Side-chain changes in a nanobody designed against an AbiEi antitoxin domain

A protein surface that mixes hydrophobic side chains with charges and exposed backbone asks two things of a binder: it has to cover the greasy parts, and it has to supply partners for the polar groups that it cuts off from water. That was the problem at a largely helical site on the AbiEi antitoxin C-terminal domain-containing protein of Arthrobacter globiformis. All structures and binding effects here were predicted, and none was measured.

The target sequence was: MSRIPMPPQLPNGSFLVDDAARLGLSVKQLTRDGIFAPSRGIRVPLHSTGSVADNVRAYSRLDPTCVLTHSTSARIFCICLPGWMDRDWRIHMARPADGCKPRRRNVVGHQLSFKPGEVVMFDGVRLTSPARTWLDLAALLSIDELVAAGDSIVVEHGEDFPVPRQALAAIADLKGIVGRHPGIPACAGSGRRGSPWT

The starting nanobody, a VHH of 122 residues, was: QVQLVESGGGLVQAGGSLRLSCAASGRDFSILLMGWFRQAPGKERDIVAAIKWSGGSTYYADSVKGRFTISRDNAKNTVYLQMNSLKPEDTAVYYCNALVRDRSDLTPYFSWGQGTQVTVSS

In silico complex, binder last:
């Protein structure tokens, strides 16, 4: 007759199973319908209204040495992606170059080195800056796709979005390329899903 | 660290052809993309053409489509720009540009050449 409502203490986004007691959640509540387990030790409420960052934050908390990269960072910064990449919701993460890639279900691991200013904290996650994200995507995108991504960085992250000074310098090197494709639409922020599991 | 050396510029009559070359040299790098920009007197530097090193995706500015062809020789780390049907409007300093990755630390960065003059007389 009656439905059991979701616990009010349930986070609006991803969380670690190891934090369940601190969050006031029982084991039974963690295994109920409406809570998805994308990786061992991580849970995401299926009807979360959280941002992309909210829904992947548990991955950053689980391994504080890892940095979100590529399409994961691009989504968080609303950088325009081609449809084929936008539909692939695997979490891109890198560990600084020491030979060990992150390995986990739903994670694409990378081995990357970072210069000062290329890793930032934004919305509670550790990720590559917009400029470094663009440079990393250059290995994956066609030139037209890379120009579209660059145009979105200039539009979305200019005056209204704080980025480190070093990242802005890298974007300045991009300007000779950006703007040659004014017909490629900027990424719209409002319709973007926060989770591939909804 | 990566050095880009352009060659092949010069003076040519309208309707003529030139072939520009740009060789990348240095230690422990890989090329992600290379391209050509040009700057006419009193104007900003504009993209002309670019090519992805892997897969060969190309880009051309509208003003040069059908007349210019970009190509690469991966073994020589060299990009070429074949310029046909040249017009006086093509007169500019042409700059080679590369996005490269340092193999030792995997950091991507841009490098620019010194430029080569192309002059098209009417």
């Amino acid at each position: 007759m009656s439905r059991i409502p979701m616990p009010p203490q349930l986070p609006n986004g991803s969380f670690l199973v190891d934090d369940a007691a601190r969050l006031g959640l029982s084991v039974k509540q963690l295994t109920r319908d409406g809570i998805f387990a994308p990786s061992r030790g991580i849970r995401v409420p299926l009807h979360s209204t959280g941002s992309v960052a909210d829904n992947v934050r548990a991955y950053s908390r689980l391994d504080p040495t890892c940095v979100l990269t590529h399409s994961t960072s691009a989504r968080i910064f609303c950088i325009c992606l081609p449809g084929w990449m936008d539909r692939d919701w695997r979490i891109h993460m890198a560990r600084p170059a020491d030979g060990c890639k992150p390995r986990r279900r739903n994670v694409v691991g990378h081995q990357l080195s970072f210069k000062p200013g290329e890793v930032v904290m934004f919305d509670g996650v550790r990720l590559t800056s917009p400029a470094r994200t663009w440079l990393d995507l250059a290995a994956l995108l066609s030139i037209d796709e890379l120009v579209a991504a660059g145009d979105s960085i200039v539009v979305e992250h200019g005056e209204d979005f704080p980025v480190p000074r070093q990242a802005l310098a890298a974007i300045a090197d991009l300007k000779g390329i950006v703007g040659r494709h004014p017909g490629i639409p900027a990424c719209a922020g409002s319709g973007r899903r926060g989770s591939p599991w909804t | 660290q990566v050095q880009l050396v352009e060659s092949g510029g010069g003076l040519v009559q309208a309707g003529g052809s030139l072939r520009l070359s740009c060789a990348a040299s240095g230690r422990d790098f890989s090329i992600l993309l290379m391209g050509w920009f040009r700057q006419a007197p009193g104007k900003e530097r504009d993209i002309v053409a670019a090519i992805k090193w892997s897969g060969g995706s190309t880009y051309y500015a509208d003003s040069v489509k059908g007349r210019f062809t970009i190509s690469r020789d991966n073994a020589k780390n060299t990009v070429y720009l074949q310029m046909n049907s040249l017009k006086p409007e093509d007169t500019a300093v042409y700059y080679c540009n590369a996005l490269v990755r340092d193999r030792s630390d995997l950091t991507p960065y841009f490098s620019w050449g010194q430029g080569t003059q192309v002059t098209v007389s009417s």

Numbering runs sequentially along each chain and follows no antibody scheme. A script chose the changes and made each mutant from the baseline, meaning the best design up to that point.

L33N put an amide in place of a CDR1 leucine that only grazed target L146. With it in place, the binder appeared in the model to fall far short of the baseline. No reliable bound arrangement emerged, and so slight a contact hardly explained the loss, though the leucine may have helped support its own loop.

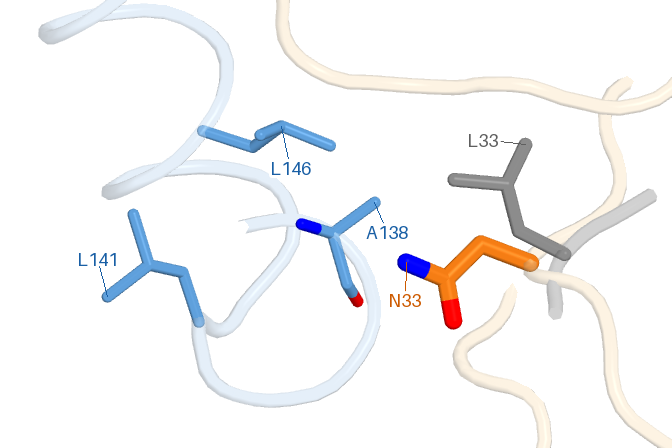
L33N laid onto the baseline pose, with the old side chain in gray, the new one in orange and target A138, L141 and L146 in blue. The close-ups each come from a single predicted structure, whose polar contacts are dashed; the text goes by what most predictions agree on, which may be fewer bonds.

F110L removed the CDR3 ring that rested against target W134, L135 and I177. The computed result for binding was a large loss, and the mutant could not be placed with confidence. Leucine is still hydrophobic, so this patch probably needed the size or flat shape of phenylalanine as well.

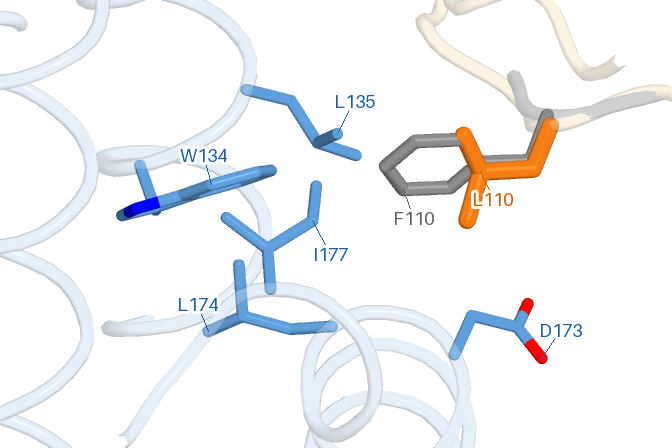
F110L laid onto the baseline pose, near target W134, L135 and I177.

P108H replaced a CDR3 proline lying against target R132 and L135. The modelled interface was plausibly much less stable, and its geometry was uncertain. Histidine may have been an awkward fit where the compact proline had sat.

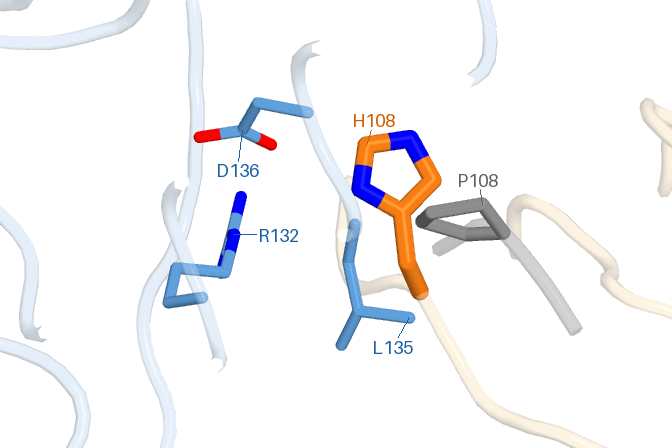
P108H beside target R132, L135 and D136.

F110Y added a hydroxyl to the ring that touched target W134, L135 and I177. Interaction with the target was predicted to be strongly disfavoured. There was no dependable pose to inspect, but burying a hydroxyl without a partner is costly, and the extra length may also have crowded the patch.

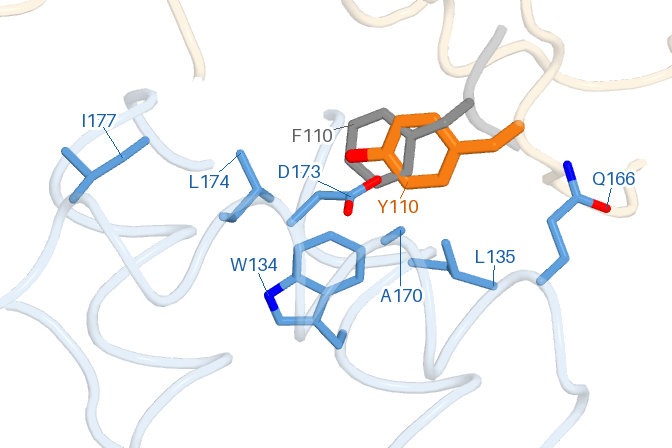
F110Y among target W134, L135, A170, L174 and I177.

A50T+Y59K altered two CDR2 residues around target I143, which A50 brushed and Y59 leaned on. The prediction was a much poorer binder, with no settled position on the target. Either a bulkier residue at 50 or a lysine in place of the ring could have disturbed the packing, and the pair did not separate these effects.

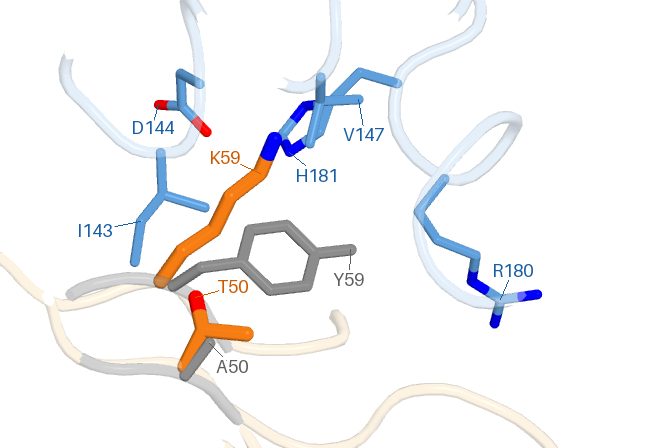
A50T+Y59K laid onto the baseline pose, near target I143, D144, R180 and H181.

T58S+P108E changed a CDR2 threonine at the edge of target I143, along with the proline on target R132 and L135. Modelling suggested that the binder lost affinity. A glutamate might have been expected to pair with R132, but no trustworthy pose supported such a salt bridge, and neither change could be blamed alone.

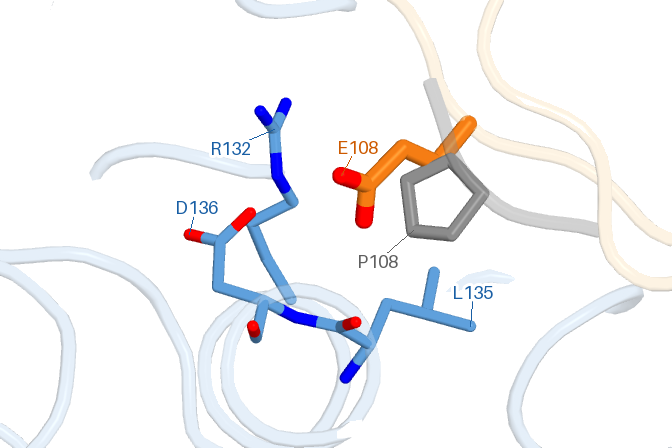
P108E beside target R132, L135 and D136.

Y59Q+R101P replaced the tyrosine on target I143 and a CDR3 arginine that scarcely reached target A139. With both in place, the modelled binder appeared to underperform the baseline. Its contacts were unresolved. Glutamine offers less hydrophobic surface than tyrosine and proline restricts the backbone, so either could have contributed.

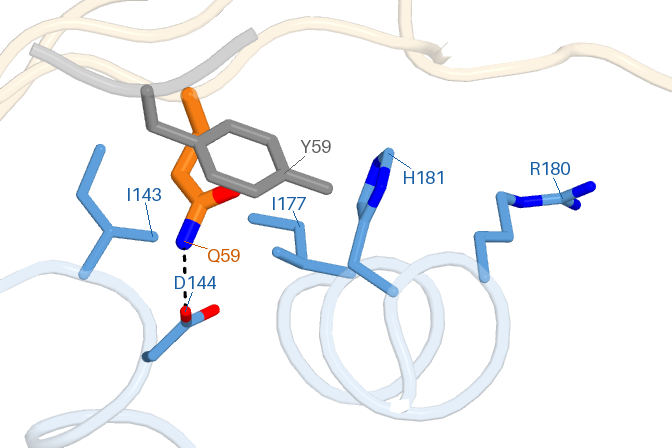
Y59Q near target I143, D144, I177 and H181.

D105N neutralized a CDR3 aspartate whose backbone hydrogen-bonded to target S113. Predicted binding came out far below the baseline, without a convincing pose. Asparagine could in principle make the same backbone bond, so that contact did not account for the result.

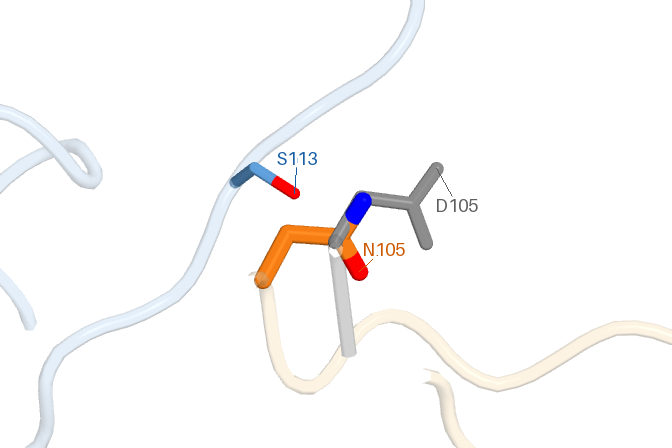
D105N next to target S113.

K52R+D105E kept both charges while enlarging both side chains. In CDR2, K52 had hydrogen-bonded to the backbone of target A138 and L141 and lain along I143, while D105 had bonded to target S113. The computed interface was plausibly far less stable, and no clear binding mode remained. Backbone carbonyls arranged around a compact ammonium group may not have suited a broad guanidinium, although D105E could also have been responsible.

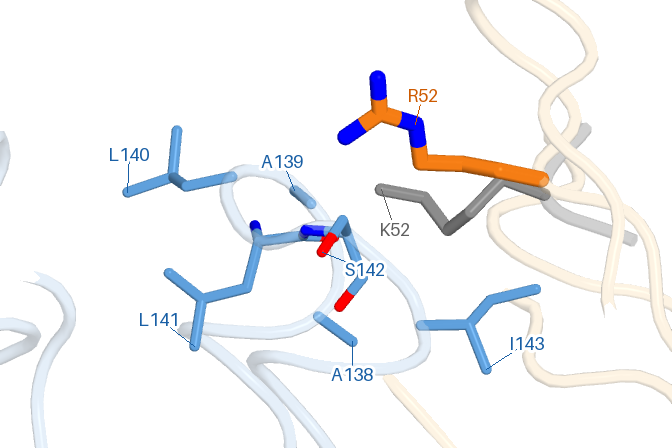
K52R near target A138, L141 and I143.

K52S+S57R shortened the same lysine, bound to target A138 and L141, and put arginine at a CDR2 serine that skimmed target S142 and I143. Interaction was expected to be heavily disfavoured, and the mutant's placement was doubtful. Serine probably could not reach the carbonyls, and a positive charge nearby seemed to be no substitute, though the arginine may have done harm of its own. The starting design was still the baseline.

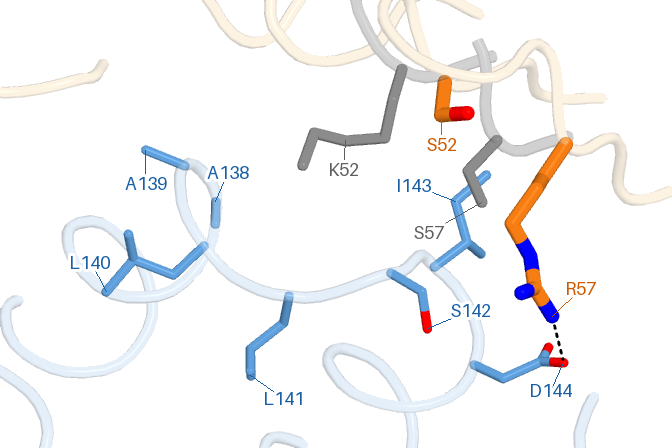
K52S+S57R along target residues A138 to D144.

S57N gave an amide to that serine at the fringe of target S142 and I143. This was likely a better binder, according to the prediction, and it became the baseline. N57 settled against S142 and hydrogen-bonded to the backbone of I143. Its extra reach presumably turned a glancing contact into a directed one.

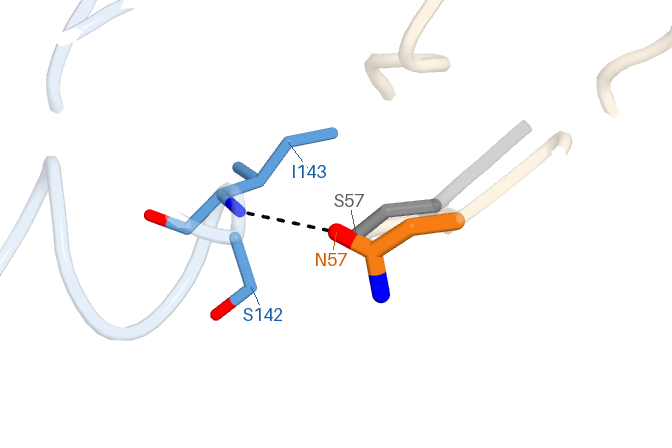
S57N beside target S142 and I143.

P108F, made with S57N retained, put an aromatic ring where the proline had met target R132 and L135. Modelling suggested a steep loss of affinity and gave no firm pose. Taken with histidine, this implied that an aromatic ring fitted poorly here, whether polar or hydrophobic.

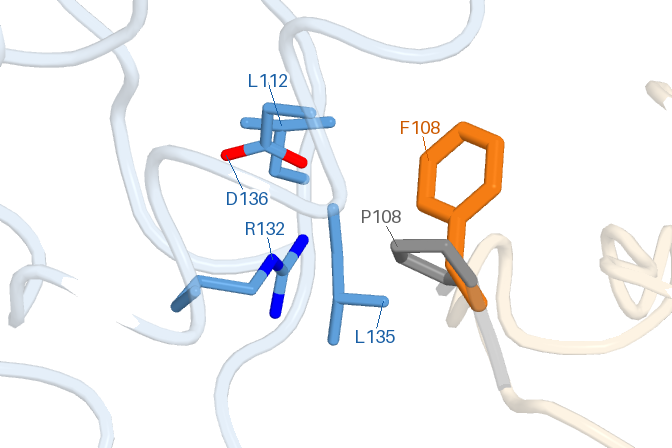
P108F laid onto the baseline pose, near target L112, R132, L135 and D136.

L99V shortened a CDR3 leucine that, in this baseline, made only marginal contact with target L135 and A138. With valine in place, the binder appeared in the model to outbind the baseline, and the change was kept. V99 now rested on target W134. The smaller, beta-branched side chain may have seated the base of CDR3 more comfortably.

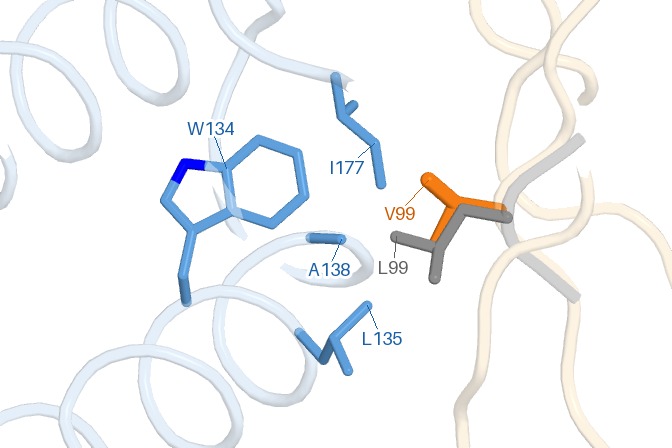
L99V among target W134, L135, A138 and I177.

R101L, made on S57N+L99V, removed the charge from the arginine that just reached target A139. The computed result was approximate parity in binding, so the change was not adopted. L101 found no lasting partner, while the backbone of binder D105 regained its hydrogen bond to target S113. The arginine apparently contributed little in this pose.

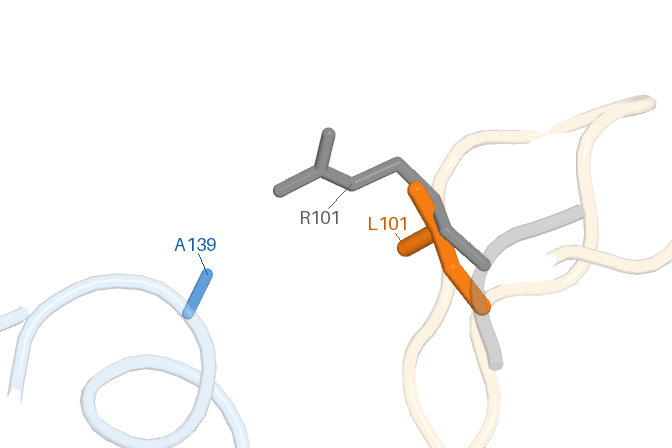
R101L near target A139.

L32S+Y59R changed a CDR1 leucine resting on target A139 and the tyrosine that now touched target I143 and H181. The predicted interface was plausibly more stable, and both changes joined the baseline. The binder shifted on the target. S32 fitted against A138 and A139, while R59 lay across I143, I177 and V178 and formed a salt bridge with D144. Arginine probably suited this spot because its aliphatic stem could cover hydrophobic residues while its tip met the acid, but its share of the gain could not be separated from the serine's.

The shift also brought binder L33 onto target L174, framework I47 onto target D173 and binder K52 onto target S142. In exchange, binder A50, V99 and D105 lost their packing against target I143, W134 and S113, respectively.

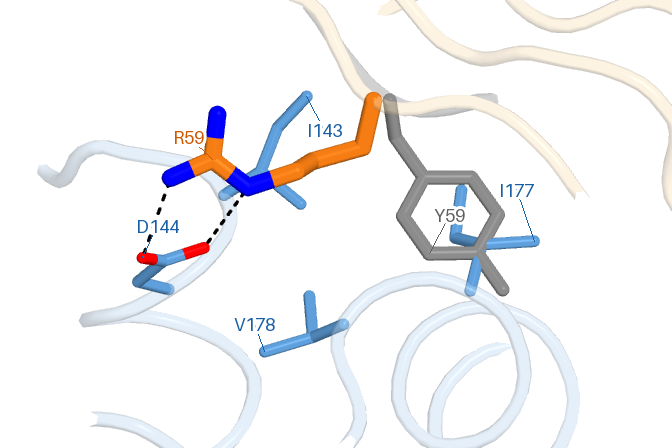
Y59R with the old binder laid onto the new pose, near target I143, D144, I177 and V178.

L33Y+T107L enlarged the leucine now against target I143 and L174, and replaced a CDR3 threonine that hydrogen-bonded to the backbone of target S113 and touched K115. Interaction was predicted to be strongly disfavoured. Y33 bonded to the backbone of target L141 and I143 and contacted I143 and L146, while L107 lay along target S113, F114 and K115. These additions apparently did not repay the loss of the threonine's hydrogen bond, the L174 contact and the packing of binder S32 against target A139. Neither change was kept.

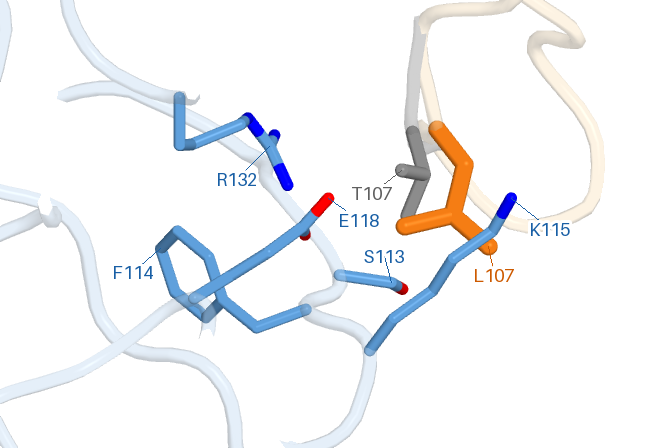
T107L beside target S113, F114 and K115.

R59Y+P108V restored tyrosine where arginine had engaged target I143, D144, I177 and V178, and put valine at the proline on target R132 and L135. The model indicated a poorer binder than the baseline. V108 kept both of the proline's partners, but Y59 held only I143. The pose moved again, returning binder A50 to target I143 and bringing V99 against target L135 and A138, while undoing the contacts that binder L33, I47 and K52 had gained. This pointed toward the loss of arginine as the cause, without clearing the valine.

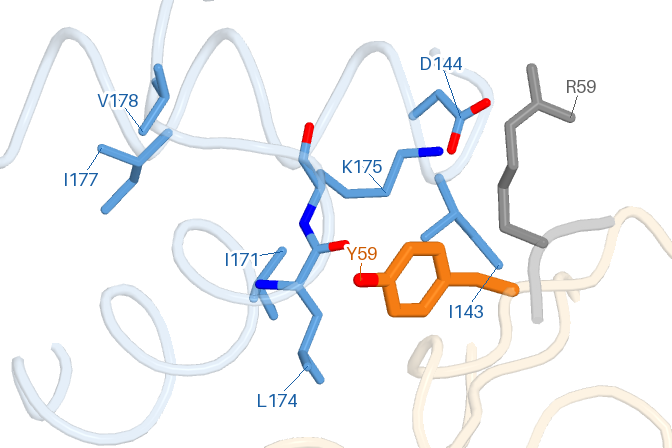
R59Y near target I143, D144, L174, I177 and V178.

P108R+Y109I replaced the proline on target R132 and L135 and its CDR3 neighbour, a tyrosine that only brushed target K115. Modelling suggested that the binder roughly retained its affinity, and the baseline stood. R108 had no consistent target contact, but I109 took up L135 and Q166, bonding to the latter through its own backbone. Binder R101 gave up a salt bridge with target D136 and an unfavourable approach to R132, instead touching L112 and bonding to the backbone of Q111. The backbone of binder S104 gained a bond to target S113, and K52 lost target S142. The loop seemed to have traded one set of contacts for another of similar worth.

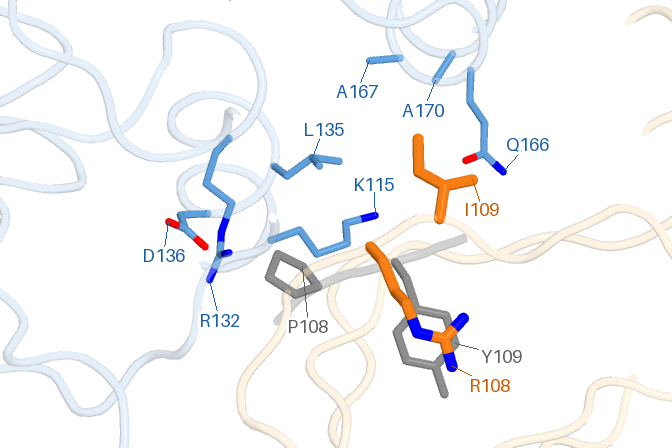
P108R+Y109I among target K115, R132, L135, D136 and Q166.

The best design overall was L32S+S57N+Y59R+L99V. It was predicted to bind far better than the starting nanobody, and its interface was modelled with confidence.

Its sequence was: QVQLVESGGGLVQAGGSLRLSCAASGRDFSISLMGWFRQAPGKERDIVAAIKWSGGNTRYADSVKGRFTISRDNAKNTVYLQMNSLKPEDTAVYYCNAVVRDRSDLTPYFSWGQGTQVTVSS

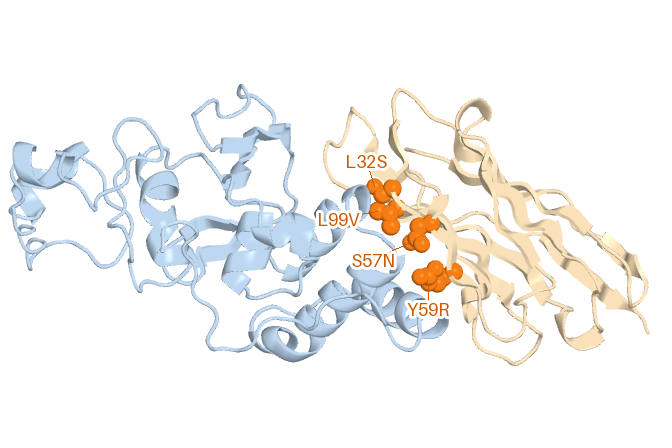
The whole final complex, with the target in pale blue, the binder in pale orange and the side chains that differ from the start as orange spheres.

Around target I143, the predictions favoured a CDR2 that combined packing with well-placed polar groups: lysine at 52 for the backbone of A138 and L141, asparagine at 57 for the backbone of I143, and arginine at 59 to cover I143, I177 and V178 while pairing with D144. In CDR1 they favoured leucine at 33, against target I143 and L174, and serine at 32, which was introduced only together with the arginine. Framework F37 and I47 completed this side at target D173.

In CDR3 they favoured phenylalanine at 110 against target L135, valine at 99 even though its direct contact did not persist, and the original D105, L106 and T107 hydrogen-bonding to target S113. Proline suited 108, and its replacement broke even only when an isoleucine at 109 covered L135. The changes to avoid were aromatic rings at 108, leucine or tyrosine at 110, asparagine at 33 or 105 and, on the evidence of paired changes only, giving up K52, R59 or T107.